# Designing an antibody Fv against a staphylococcal XRE family regulator

The target is an XRE family transcriptional regulator from Staphylococcus, or possibly one domain of it: MLIQERGLKMTELNNIINSLQSLFESESGYKISKNSGVPYQTVQDLRNGKTKLEDARFRTIIKLYSYYVSLKEH

The starting Fv has these heavy (HC) and light (LC) chains: VH: QVQLLESGAVLARPGTSVKISCKASGFRLDNLIIHWVKQRPGQGLEWIGGNNLDTGETMYDPKFQGRVTITADTSTSTVFMELSSLRSEDTAVYYCARETVFSLDYWGQGTLVTVSS VL: DIQMTQSPSSLSASVGDRVTITCKASQDINYLLSWYQQKPEKAPKSLIYYSDLLQDGVPSRFSGSGSGTDYTLTISSLQPEDFATYYCLQFYSGPRTFGGGTKVEIK

Here is the predicted structure of the unmutated complex.
Amino acid sequence: MLIQERGLKMTELNNIINSLQSLFESESGYKISKNSGVPYQTVQDLRNGKTKLEDARFRTIIKLYSYYVSLKEH
Amino acid sequence: QVQLLESGAVLARPGTSVKISCKASGFRLDNLIIHWVKQRPGQGLEWIGGNNLDTGETMYDPKFQGRVTITADTSTSTVFMELSSLRSEDTAVYYCARETVFSLDYWGQGTLVTVSS
Amino acid sequence: DIQMTQSPSSLSASVGDRVTITCKASQDINYLLSWYQQKPEKAPKSLIYYSDLLQDGVPSRFSGSGSGTDYTLTISSLQPEDFATYYCLQFYSGPRTFGGGTKVEIK
């Protein structure tokens, strides 16, 4: 939503969510937490569905997506 | 690794046009925005415009609207900026930069454009 | 369009000093602000995004803070390689806009 509503549009939210689902499938919760700076329990709650990605704080989404992008470039 | 390589310096006459290229390597151009930034000698950074390569959307600063065109050729991983009706205040270094996650995280080396009669 | 007012325009400091640079937006930009460092005849380098998130490879002496309209870049202990010009950039809406820059010089 926020990303879609800023003048020059960015990646659609659905694409970010799909990317983060892929991240959760390919990396351990410890590794994600360590490299993204997102607390471990927060990562695990998102990974196991206790918290929906759509309900996460935007700051959390930004941190997770930044880590995902870094993995795809290396 | 990740790199943006801009075309070489240009010497142009007033009233003509210049087209600068920005070739990407080490990443895909889809799902991101390429920005263009102007810096006159001894001056600060000035945003020109950007191109969302996923949606095709472009946006320009009103100061450049009508004189600037930003395009892309995804088959060659290259983005272009064309500036027309050149004038002396267009003498500057022009950077391309990649935006991911609300940051210009990689920049081209800059292209010097000199406009002189 | 969102105006970014960066201050100071220049400052003199010694190695080891704490340096603080501010950017004030003409409206709330909801943390969508980044900081850049530029050395003479070089392209800018990204330091901080989303107001306070450190870009990979940037030393921890750099930090960002702020909310709403007021944002700050802090260098906790200035090093010789930190003498440069610093810029903020807002990503909140409309044309992206840079602050006017802050030149950090040797005292």

Numbering is sequential along each chain, and residues without HC or LC belong to the target. All structures here are modelled, so every effect on binding is a prediction, not a measurement.

The site spans the target's I3 to T11 and a helical stretch from F58 to E73. HC CDR-H3 lies against M10, I62 and Y65, while LC CDR-L2 meets R59 and K63. The starting design is the current lead until a mutant outperforms it.

## HC G50Y/F102I

HC G50 grazes L8, while HC F102 packs against I3, M10, F58 and I62. What happens when the first grows and the second shrinks?

The modelled interface deteriorates. HC I102 reaches only I62, HC Y50 finds no stable partner, and the Fv shifts, losing contacts with L8 and K9. Reduced hydrophobic coverage is a plausible cause, though either swap could contribute.

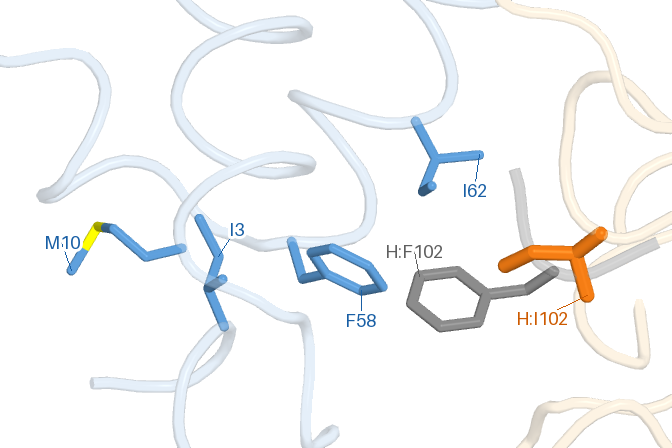
HC F102I beside I3, M10, F58 and I62, with the old side chain gray, the new one orange and target residues blue. Only one of the repeated predictions is pictured each time, with dashes for its possible hydrogen bonds; the discussion ignores those that don't recur across predictions.

## HC V101G/LC L32V

HC V101 rests on I62 and Y65, and LC L32 brushes R6. How do smaller residues fare?

Computed binding goes down sharply, and the mutant has no reliable pose. Glycine removes a hydrophobic contact and may loosen the loop, but the two swaps cannot be separated.

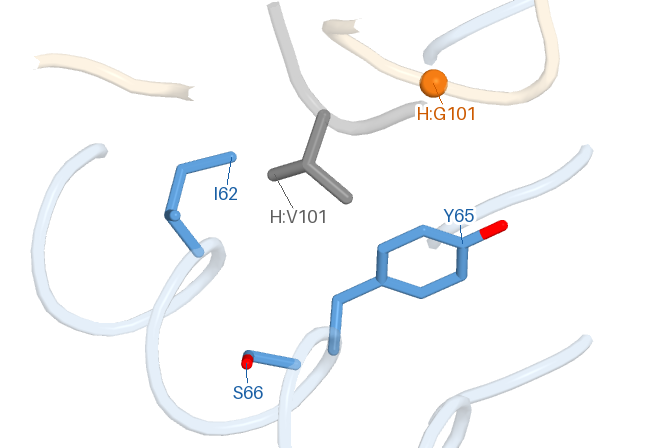
HC V101G beside I62, Y65 and S66.

## HC E99I/LC D56T

HC E99 lies against M10, while LC D56 has no lasting target contact. What does replacing both acids do?

The pair is predicted to weaken binding greatly, leaving the Fv's placement uncertain. Isoleucine might seem a natural neighbor for methionine, but the glutamate may have a polar role that it cannot fill.

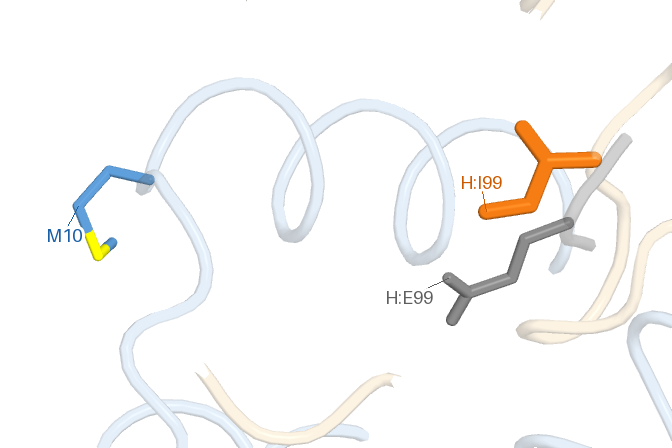
HC E99I beside M10.

## LC L53Y

LC L53 packs against K63. How does an aromatic ring compare?

This mutant is predicted to bind far worse, with no dependable pose. Leucine suits the hydrocarbon stem of a lysine, and the larger, stiffer tyrosine may not fit there.

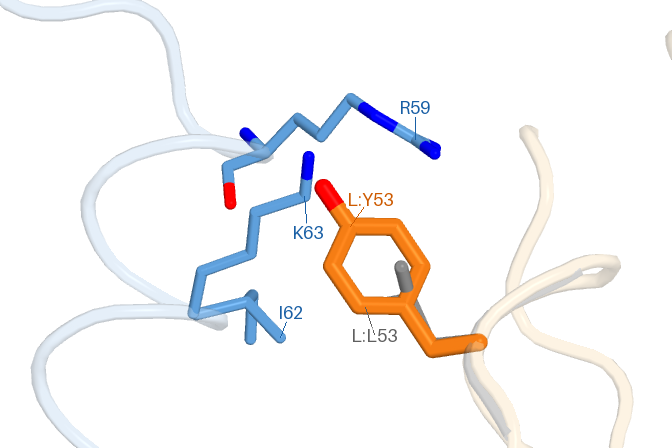
LC L53Y laid onto the earlier design's pose, beside R59, I62 and K63.

## LC N30D/D56N

Neither LC N30 nor LC D56 touches the target consistently. Does moving a negative charge between them matter?

Computed binding goes up, and this mutant becomes the current lead. LC D30 forms a salt bridge with R6, while LC N56 still has no regular partner. The charge pair is the likeliest explanation, although neither swap is tested alone.

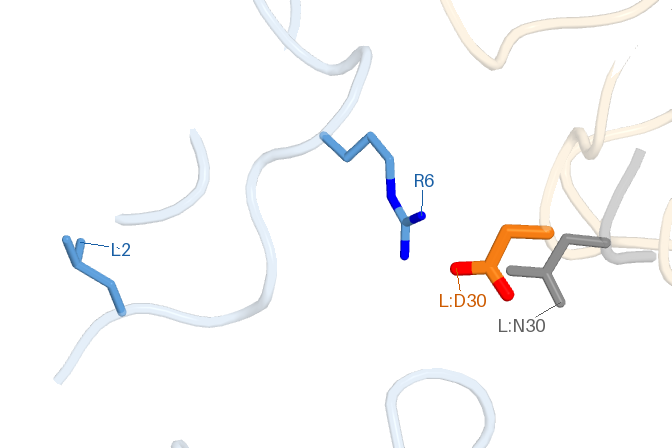
LC N30D beside L2 and R6.

## LC Y49L/D52Q

LC Y49 packs on I62 and hydrogen-bonds to S66, and LC D52 forms a salt bridge with R59. What follows from leucine and glutamine here?

The modelled interface deteriorates severely, and no convincing pose emerges. Leucine lacks the hydroxyl and glutamine the charge, so two polar anchors probably disappear together.

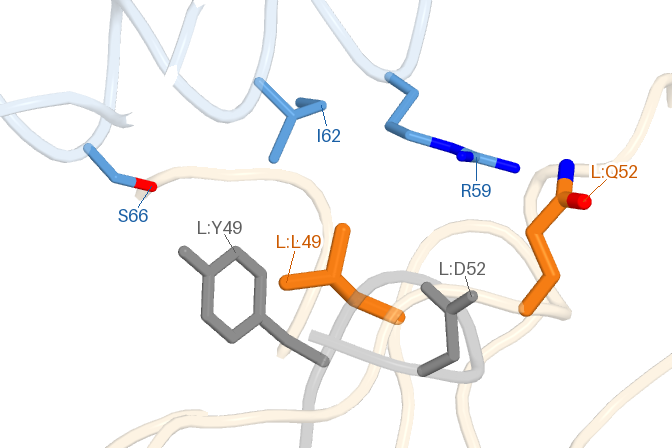
LC Y49L/D52Q beside R59, I62 and S66.

## HC E57V/LC L53W

In the current lead, HC E57 lies along K9 and LC L53 along K63. How do more hydrophobic partners suit these lysines?

They are predicted to weaken binding drastically, and the model cannot place the Fv with confidence. Tryptophan may fit as poorly as tyrosine, and valine removes a charge that complements K9.

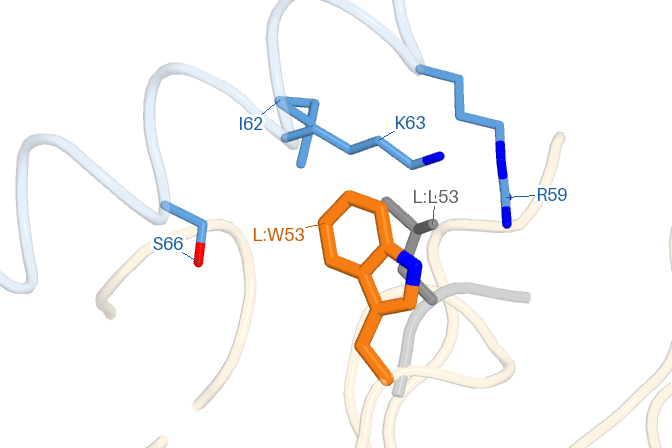
LC L53W beside R59, I62, K63 and S66.

## LC Y92F

LC Y92 now only skims R6. What is its hydroxyl worth?

Computed binding is essentially unchanged, and the current lead stays. LC F92 just brushes L8, which suggests that the hydroxyl contributes little.

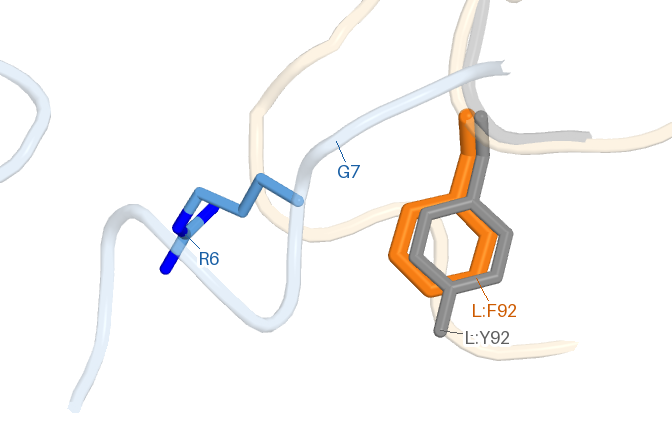
LC Y92F beside R6 and G7.

## LC L53Q/R96Y

LC L53 packs on K63, and LC R96 grazes G7. What happens with a polar amide and a ring in their places?

The mutant is predicted to bind much worse. LC Q53 lets go of K63, LC Y96 barely reaches L8 and K9, and packing is lost between LC Y49 and I62 and between HC V2 and E73. All three replacements suggest that LC position 53 prefers a medium-sized, nonpolar side chain, though only tyrosine is tested alone.

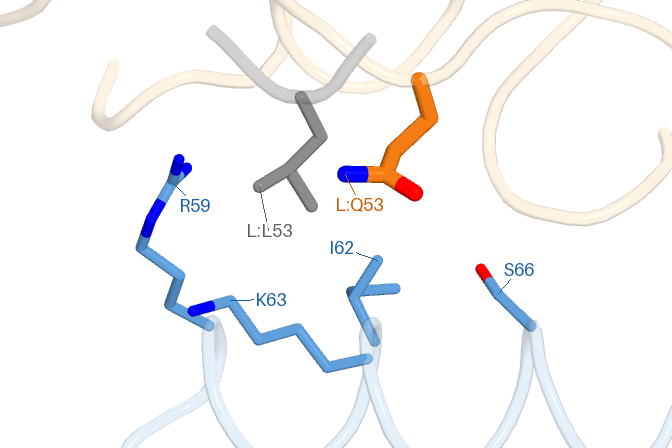
LC L53Q beside R59, I62, K63 and S66.

## LC D30E/F91Y

LC D30 pairs with R6, while LC F91 makes no consistent contact. Do a longer acid and an extra hydroxyl change anything?

Computed binding holds about level, so neither swap is kept. LC E30 retains the salt bridge and adds a backbone hydrogen bond with R6, and LC Y91 grazes L8. Either acid appears able to serve.

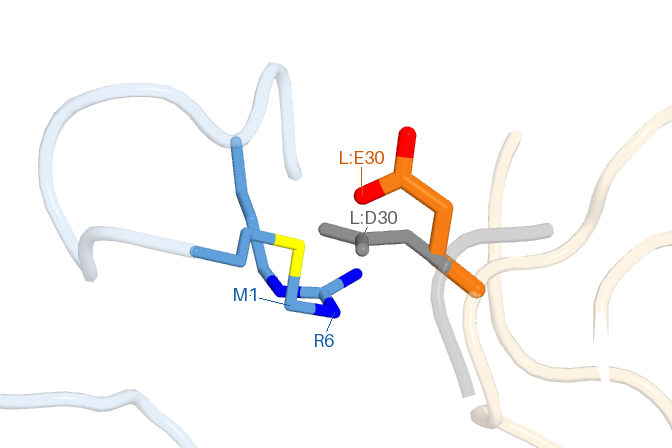
LC D30E beside M1 and R6.

## HC F27Y/N31R

HC F27 lightly touches E73, and HC N31 now packs against and hydrogen-bonds to N15. How do tyrosine and arginine compare?

The modelled interface improves, and both swaps enter the current lead. HC R31 forms a salt bridge with E12 and a hydrogen bond to Y65, while HC L29 gains packing on V69. HC Y27 still only grazes E73, so arginine's reach and charge are the more likely cause.

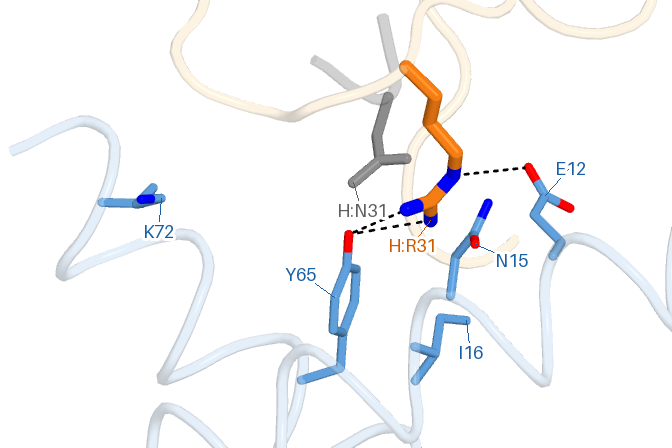
HC N31R beside E12, N15, I16, Y65 and K72.

## HC R28K

HC R28 packs on K72 and E73 and makes a backbone hydrogen bond with E73. Does the choice of basic residue matter?

The swap is predicted to strengthen binding and joins the current lead. HC K28 makes the same contacts, so they do not explain the gain.

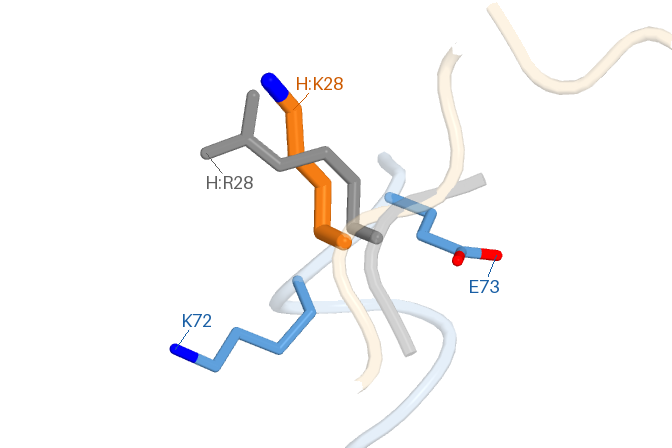
HC R28K beside K72 and E73.

## HC R31N/LC L32Y

In the current lead, HC R31 packs on N15 and hydrogen-bonds to Y65, and LC L32 rests on F58. What if asparagine returns while the leucine becomes aromatic?

Computed binding goes down. HC N31 barely reaches N15, the bond to Y65 is gone, and HC L29 leaves Y68, while LC Y32 keeps the F58 contact. This fits a useful role for arginine, but the tyrosine may share the blame.

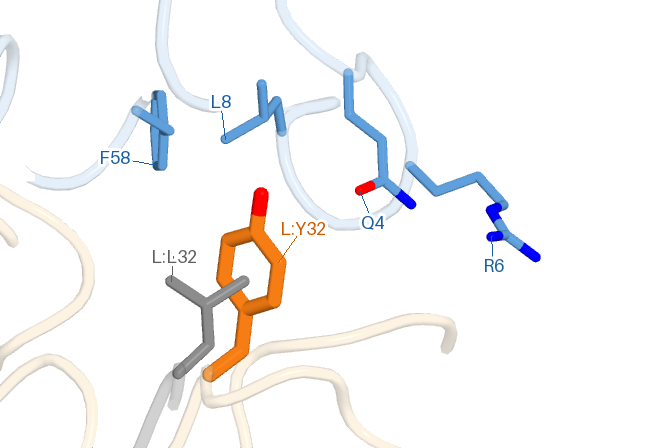
LC L32Y beside Q4, R6, L8 and F58.

## HC D30P

HC D30 has no steady partner on the target. What does proline do there?

The mutant is predicted to bind worse. HC P30 also finds no partner, but the pose shifts: HC N52 gains a hydrogen bond to E12 and HC L29 loses Y68. Proline's constrained backbone may reshape CDR-H1.

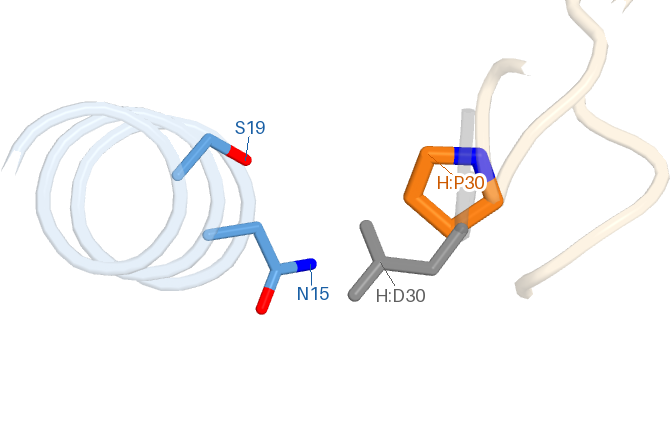
HC D30P beside N15 and S19.

## HC D30P/LC L32Y

In the current lead, HC D30 lacks a target contact and LC L32 packs on F58. How do proline and tyrosine behave together?

The modelled interface deteriorates greatly, more than with proline alone. LC Y32 packs on F58 and R6 and hydrogen-bonds to R6, yet HC L29 again loses Y68. Tyrosine thus seems to add a cost in this setting, which its extra contacts do not explain.

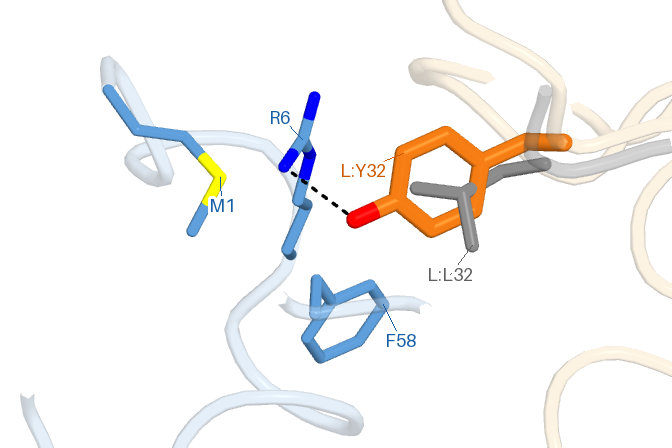
LC L32Y beside M1, R6 and F58.

## What the target wants from a binder

The best design carries HC F27Y/R28K/N31R and LC N30D/D56N: VH: QVQLLESGAVLARPGTSVKISCKASGYKLDRLIIHWVKQRPGQGLEWIGGNNLDTGETMYDPKFQGRVTITADTSTSTVFMELSSLRSEDTAVYYCARETVFSLDYWGQGTLVTVSS VL: DIQMTQSPSSLSASVGDRVTITCKASQDIDYLLSWYQQKPEKAPKSLIYYSDLLQNGVPSRFSGSGSGTDYTLTISSLQPEDFATYYCLQFYSGPRTFGGGTKVEIK

It is predicted to bind far better than the start, with moderate confidence in the modelled interface.

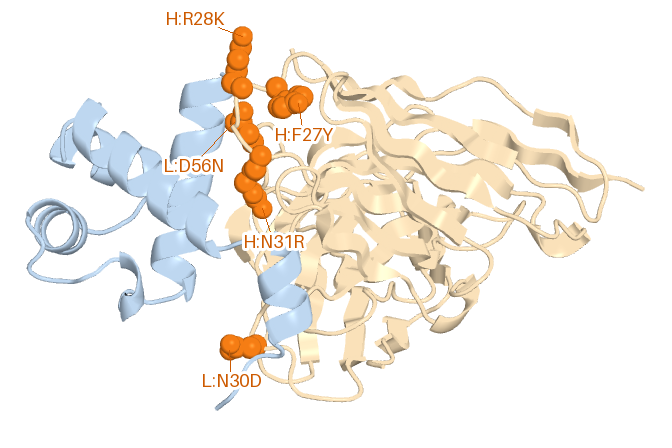
The final complex, with the target pale blue, the binder pale orange and side chains that differ from the start as orange spheres.

The predictions favor a hydrophobic center, with aromatic HC F102 and compact HC V101 covering L8, F58, I62 and Y65. Beside it, they favor leucine at LC 53 against K63 and at LC 32 against F58.

Around that center, they favor matched polar partners: LC Y49 for S66, LC D52 for R59, HC E99 for T11 and HC R31 for Y65. HC R98 pairs with E73 in both the starting and final models, and lysine is preferred to arginine at HC 28. An acid at LC 30 also looks useful, although its salt bridge to R6, like that of HC R31 to E12, does not persist in the final model.

They disfavor rings at LC 53, proline at HC 30 and tyrosine at LC 32. Shrinking the hydrophobic center or removing polar anchors also looks costly, though that evidence comes from paired swaps.